# Redesigning a minibinder for a putative ArsR family regulator

The target is a putative ArsR family transcriptional regulator from Mycobacteriales.

Target sequence: MPDIDGVSPDAPAAGAHFDDDNDHNHDQADDAGETGHVDIAEWSTRFDLLSDPHRLEILLLLHRHPGIIVGDIAAQVGRTETAVSQALRVLRHQGWVTSTRVGRSVSYRLDDETVHDLLHWIGAGHNPPS

Starting binder sequence: NKKKEKKERALIKLTLEKLLALKVKMKRKIRRLKRRLRRKYERKAAEGGDAKELQRQYRRDLRREIRKIKREIDKDVRKVLAEAAKQ

The two are predicted to dock like this:
Amino acid sequence: MPDIDGVSPDAPAAGAHFDDDNDHNHDQADDAGETGHVDIAEWSTRFDLLSDPHRLEILLLLHRHPGIIVGDIAAQVGRTETAVSQALRVLRHQGWVTSTRVGRSVSYRLDDETVHDLLHWIGAGHNPPS
Amino acid sequence: NKKKEKKERALIKLTLEKLLALKVKMKRKIRRLKRRLRRKYERKAAEGGDAKELQRQYRRDLRREIRKIKREIDKDVRKVLAEAAKQ
């Protein structure tokens, strides 16, 4: 007995479940933080670390090239592998990046969603690539 | 040289703070837009409209208005970046 006649009480027009185009993610009802207080201590720490120009350059490179190895990072930013490794240790200690051994090399990727999202916002076509 | 680096770090920090504020502003504008449009189409549904057609109209209006918000915010983002580049 097919109920193809379409007057199904699946609450379509009542109750306002007008969905967005992209609704696979959980959304706004859990987003009380937008009207609440931004965690100033967390953001102060993030901006202090992000404002170092060498560190920011490395982070932007990781955003564009996840899994890049230390030697290639050093070549692209024009610094020694030792200097790059020191910067990456700070970021790894903060929990923003993770490393993986690939043969004799070490690769890095961003692993913090908040930092990744901000870097994506900065690079989302608002400014030309450096 | 240390003076130049400290100045550059301060500029980057200020620029990042402004960009975050614009991202927050955009998210807030979109949230308010969605709430306003949902109320509009709830009223139309209560007046007896076709649910599938109303859903299509809602999505079309939402896309159009989000595009306007993004253009407005992008203008402000470009101003922030242009000012930072002058330094």

Every structure and binding outcome here is a computational prediction, not a measurement.

## Step 1: R38A + I73L

Once R38A + I73L is made, the binder is predicted to grip the target more loosely than the starting design, our first reference. Binder R38 forms a salt bridge with target D20 and a hydrogen bond to the backbone of target F18, while binder I73 rests on target W121.

Alanine's side chain can make neither polar bond, and leucine branches differently from isoleucine. Either could matter, but the variant cannot be placed reliably on the target.

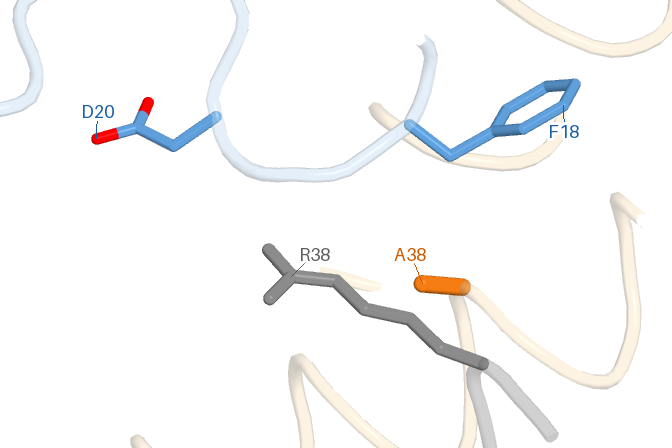
R38A near target F18 and D20, with the old side chain in gray, the new one in orange and target residues in blue. Here and below, any dashes link polar atoms that lie close in one sampled model; the discussion ignores those that don't recur across predictions.

## Step 2: R78S + L81N

The R78S + L81N variant's predicted engagement with the target fades. Late in the binder's second helix, R78 grazes target G125 and H126, and L81 leans on that histidine. Replacing leucine with polar asparagine may cost useful packing, although the new binding geometry is too uncertain to tell.

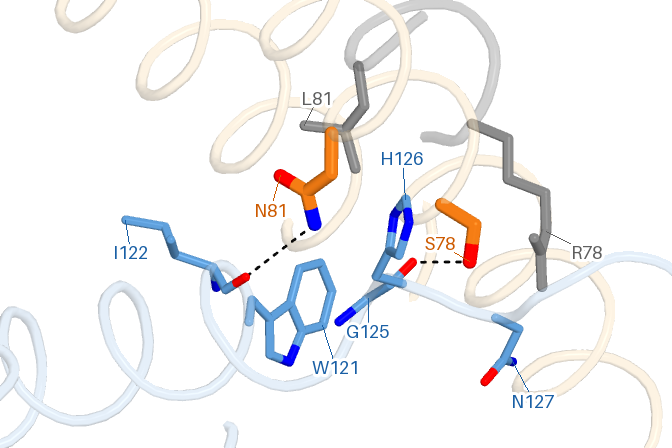
L81N and R78S near target W121, I122, G125 and H126.

## Step 3: K23R + E42A

For K23R + E42A, modelled binding deteriorates relative to the reference. Binder K23, in the first helix, pairs with target D117 and lies against target W121, while binder E42 touches A16 and F18 in a target loop. Arginine keeps the charge but adds bulk, and alanine shortens the reach toward the loop. No dependable pose emerges to separate these effects.

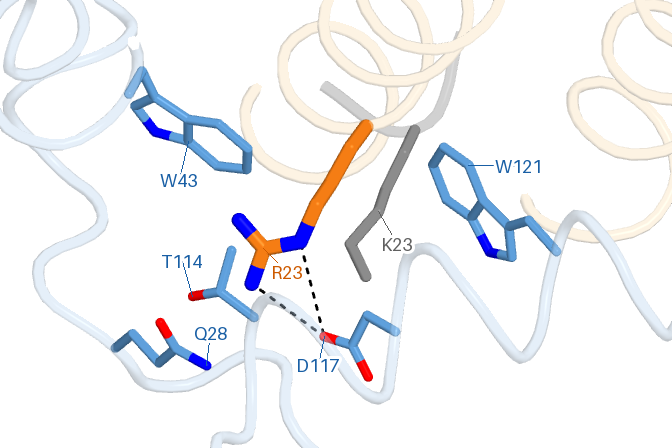
K23R beside target T114, D117 and W121.

## Step 4: K23L + R32Q

K23L + R32Q is worth a look, because it improves predicted binding. Binder L23 gives up lysine's salt bridge and packs against target T114, D117 and W121. The binder shifts, losing contacts with target H126 but settling its L19 onto target W121 and I122, and its L22 onto that same tryptophan.

Binder position 32 has no stable contact before or after, so the likelier explanation is that this target helix prefers a nonpolar partner at binder position 23. Both mutations enter the new reference.

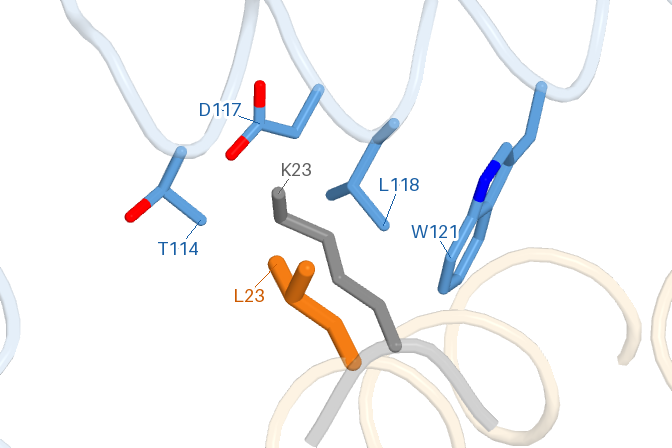
K23L beside target T114, D117, L118 and W121.

## Step 5: K34N + R59F

With K34N + R59F, computed binding stays put. Binder K34 loses its salt bridges to target D20 and D30, and position 59 trades target D19 and D21 for packing on target P12 as the pose moves. These charge pairs may be worth little, as is common for salt bridges exposed to water, or the new packing may compensate. The reference stands.

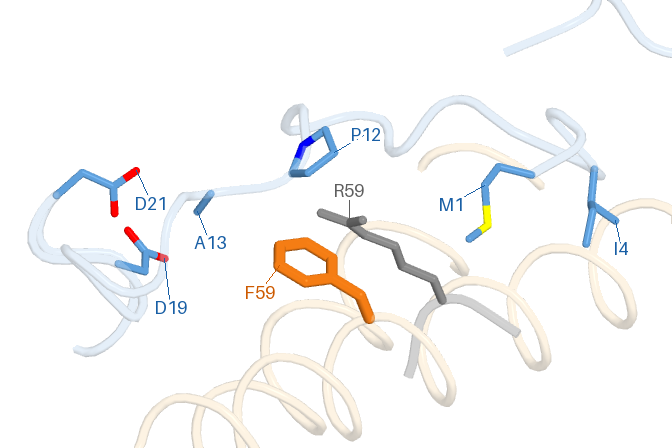
R59F near target P12, D19 and D21.

## Step 6: R9F + I12V

Under R9F + I12V, predicted affinity goes down sharply. Early in the first helix, binder R9 lies against target D52, and binder I12 fits against target S51, P53 and L56. Phenylalanine removes a positive charge beside an aspartate, while valine offers less nonpolar surface. Both are plausible costs, though the variant has no trustworthy pose to confirm them.

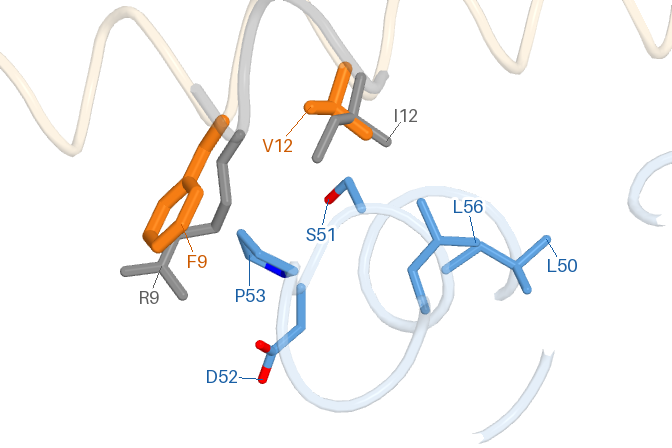
I12V and R9F, laid onto the reference pose, near target S51, D52, P53 and L56.

## Step 7: E8D + R38F

Once E8D + R38F is made, the binder is expected to grip about as tightly as the reference. Shortening binder E8 loses its contact with target P53. Binder F38 packs on target F18, which arginine only brushes in the reference, but the pose shifts and other contacts with target F18 and D19 disappear. Gains and losses may cancel, and neither mutation is kept.

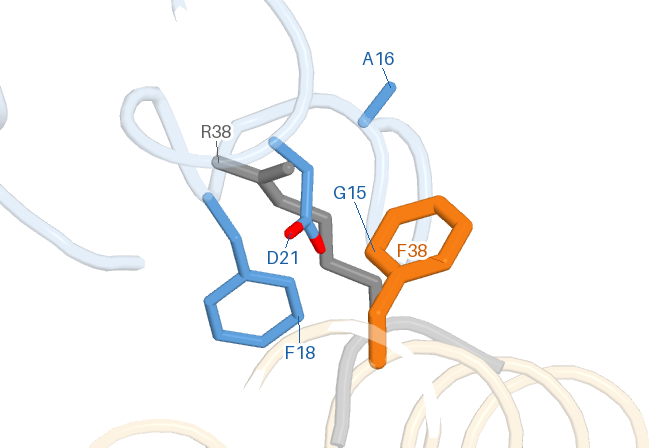
R38F near target A16, F18 and D21.

## Step 8: E17A + L23E

The E17A + L23E variant's modelled engagement fades badly, leaving no credible bound arrangement. Alanine trims a binder side chain that rests on target F47. Glutamate at binder position 23 would put a negative charge beside target D117, in place of leucine's nonpolar packing. Repulsion there is a reasonable suspect, but the two mutations are not tested separately.

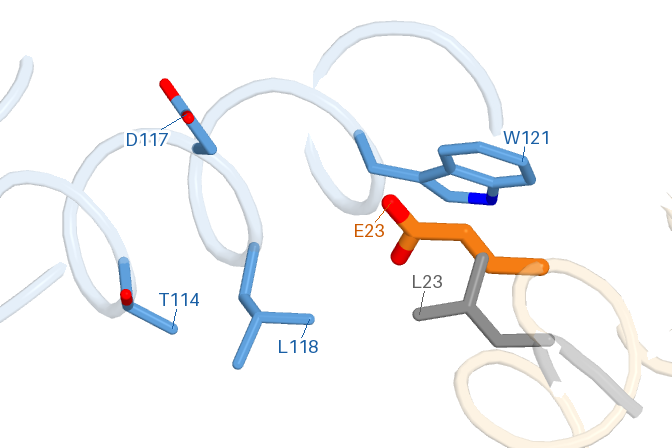
L23E beside target T114, D117, L118 and W121.

## Step 9: A45F + V77Y

For A45F + V77Y, predicted binding deteriorates greatly. Binder A45 hardly reaches target F18, whereas binder V77 already sits against target W121. Both become large aromatics, and tyrosine may simply not fit where valine does. Crowding remains a guess, because the variant's position on the target is unresolved.

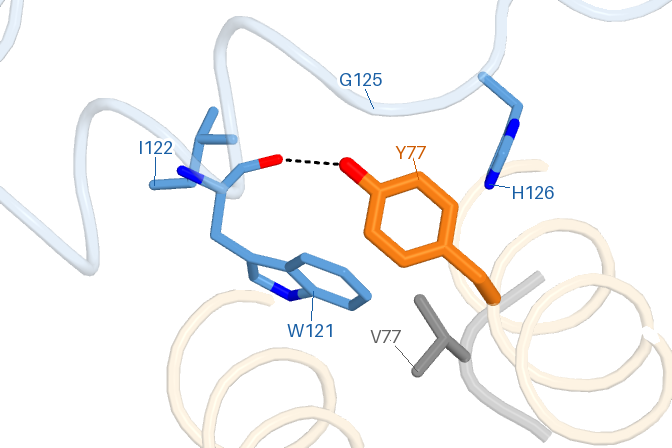
V77Y near target W121, I122, G125 and H126.

## Step 10: E17Q + L20F

E17Q + L20F deserves a look, because it improves computed binding. Binder F20 retains leucine's contacts with target W43 and F47 and also reaches target T114. Binder Q17 stays on target F47 while shedding a negative charge. In the adjusted pose, binder L16 meets target I122, and binder R31 forms a salt bridge with target D31.

The larger ring probably covers this aromatic patch better, and a neutral amide may suit an acidic target. The pair is carried forward into the reference.

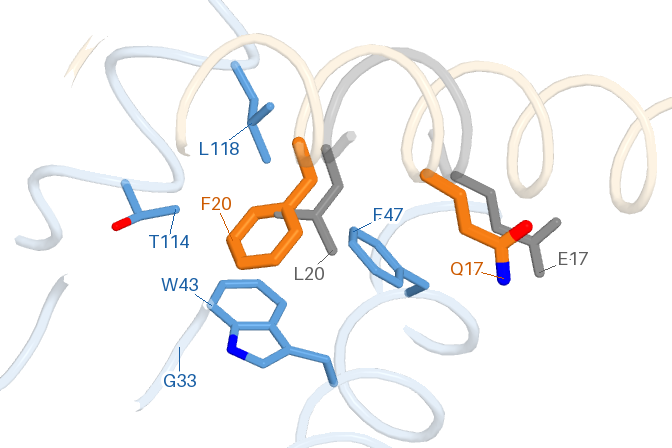
L20F and E17Q near target W43, F47, T114 and L118.

## Step 11: L16F + R78Q

With L16F + R78Q, predicted binding goes up. Binder L16 touches target F47, L50 and I122, and phenylalanine extends that reach to target L56 and L118. The ring appears to fill a hydrophobic space between target helices more completely.

Binder Q78 only skims target G125, so it seems the smaller contributor. The pose also shifts, bringing binder L81 onto target G125 and binder R59 into a salt bridge with target D21. This variant becomes the reference.

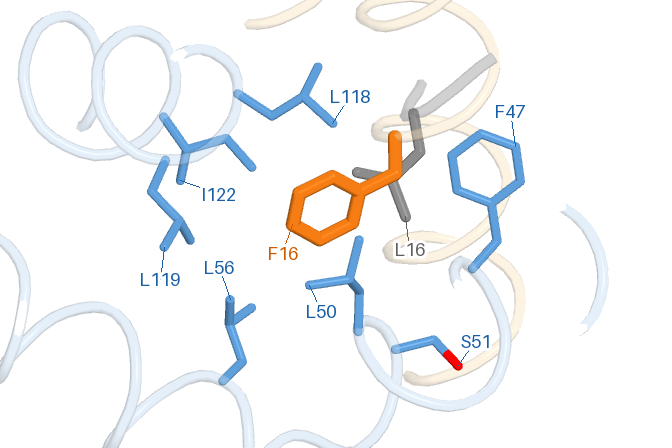
L16F among target F47, L50, L56, L118 and I122.

## Step 12: K52E + K68R

Under K52E + K68R, expected affinity holds steady. Both positions lie in the binder's second helix, and neither has a lasting target contact before or after. That probably explains why even a charge reversal is tolerated. The reference is unchanged.

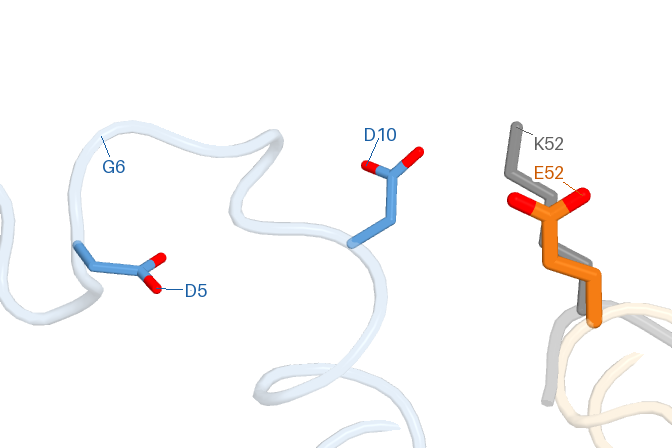
K52E with target D5, G6 and D10.

## Step 13: L22Y + A45Y

Once L22Y + A45Y is made, the modelled grip is about as tight as the reference's. Binder Y22 takes over leucine's contact with target W121, and binder Y45 packs on target F18 with no evident net benefit. Neither is kept, but tolerance of a ring at position 45 points toward V77Y as the trouble in step 9.

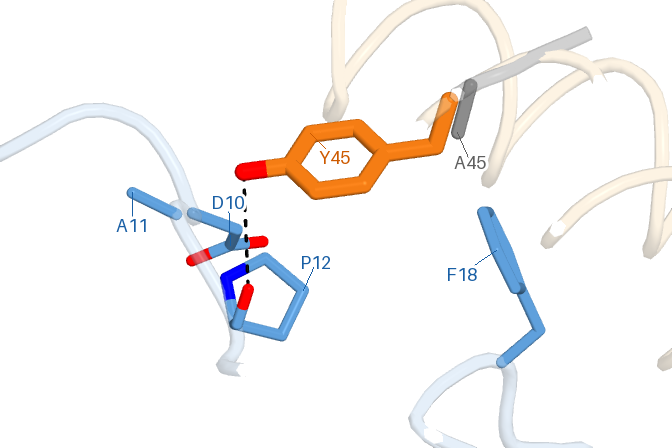
A45Y near target P12 and F18.

## Step 14: L23S + M26Q

The L23S + M26Q variant's engagement is predicted to fade. Binder L23 spans target T114, D117, L118 and W121, but serine reaches only the tryptophan, which binder position 26 merely grazes in either form. The salt bridge from binder R59 to target D21 also goes. Lost nonpolar coverage at binder position 23 is the simplest reading.

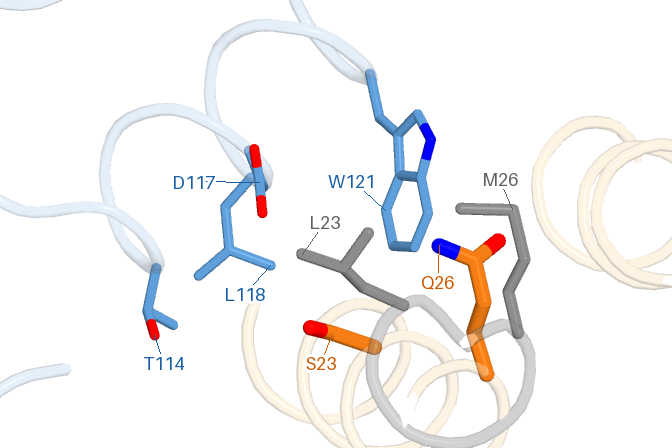
L23S and M26Q near target T114, D117, L118 and W121.

## Step 15: L19M + R35N

For L19M + R35N, computed binding deteriorates steeply. Binder M19 keeps leucine's contacts with target W121 and I122 and adds target L118. However, binder L22 comes off target W121, and binder L23 comes off target T114 and D117. Binder N35 also loses arginine's salt bridge to target D31. The longer methionine may disturb its neighbors' packing, and the missing charge pair may add to the cost.

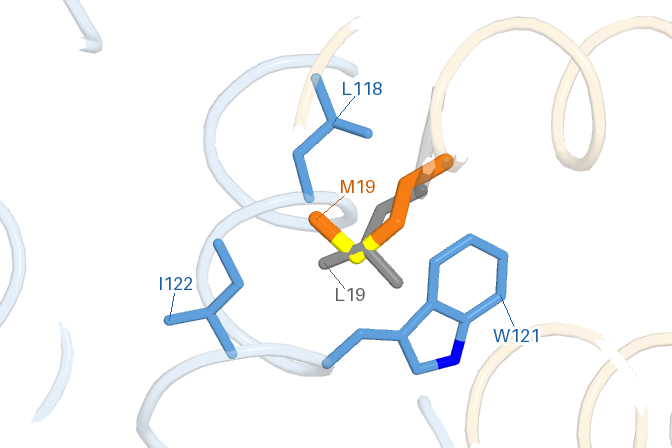
L19M beside target L118, W121 and I122.

## Step 16: F16L + L23Y

F16L + L23Y is worth a look, because it severely impairs predicted binding. Back to leucine, binder position 16 holds target F47 and L50 but loses L56, L118 and I122. Binder Y23 keeps target T114, D117 and W121 but loses L118, and the pose shifts. This fits the proposed value of binder F16, although tyrosine's bulk could share the blame.

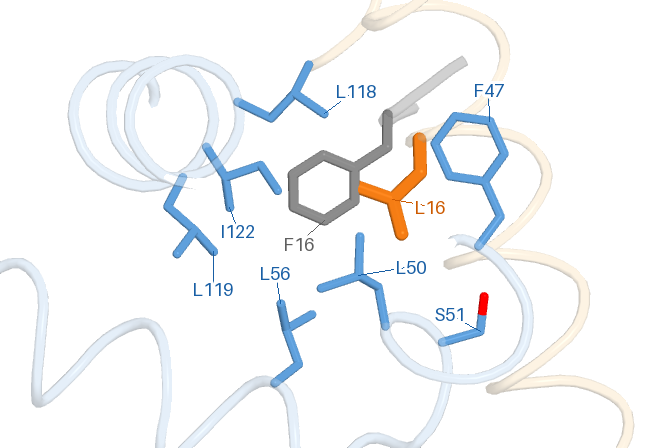
F16L among target F47, L50, L56, L118 and I122.

## Step 17: R9H + L22V

With R9H + L22V, modelled binding goes down. Binder R9 lies along target S51, D52 and P53. Of these, histidine keeps only S51, and it adds a hydrogen bond to the backbone of target D48. Binder V22 still touches target W121, while binder L81 leaves target G125. The new hydrogen bond apparently fails to offset the lost packing, so the reference stays.

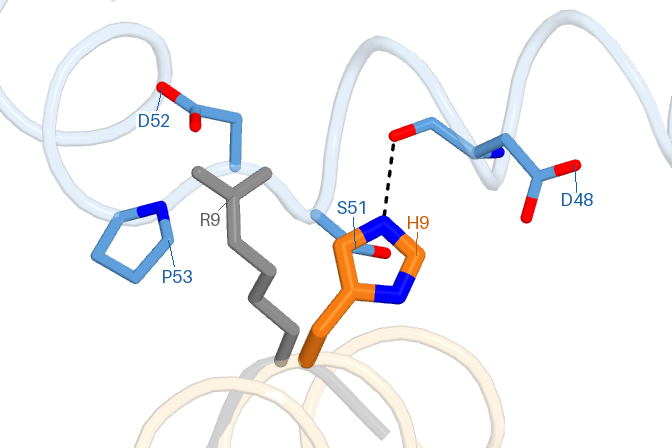
R9H near target D48, S51, D52 and P53.

## What this target wants from a binder

The best design comes from step 11 and carries L16F + E17Q + L20F + K23L + R32Q + R78Q. It is predicted to bind far better than the starting design, with a confidently modelled interface.

Final binder sequence: NKKKEKKERALIKLTFQKLFALLVKMKRKIRQLKRRLRRKYERKAAEGGDAKELQRQYRRDLRREIRKIKREIDKDVQKVLAEAAKQ

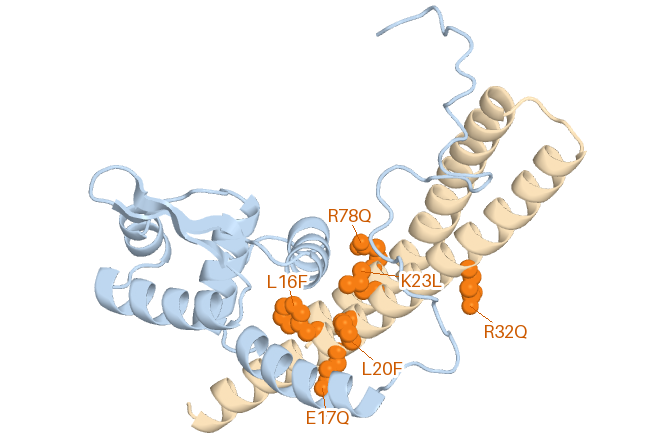
The final complex, with the target in pale blue, the binder in pale orange and side chains that differ from the start as orange spheres.

The predictions favor a continuous hydrophobic face on the binder's first helix, covering target W43, F47, L50, L56, L118, W121 and I122. That means phenylalanines at binder positions 16 and 20 and leucines at 19 and 23, supported by I12 and, from the second helix, I73, V77 and L81. Because mutations come in pairs, each individual preference is an inference.

Around that core, the favored design keeps binder R9 beside target D52, binder K13 paired with target D48, and binder R31 and R35 paired with target D31. Extra aromatic contacts with the target loop around F18 bring no predicted net gain.

The predictions argue against charged, small polar or bulky aromatic residues at binder position 23, smaller side chains at 12 and 16, methionine at 19 and tyrosine at 77. They reward added bulk where it extends the hydrophobic core and leaves neighboring packing intact.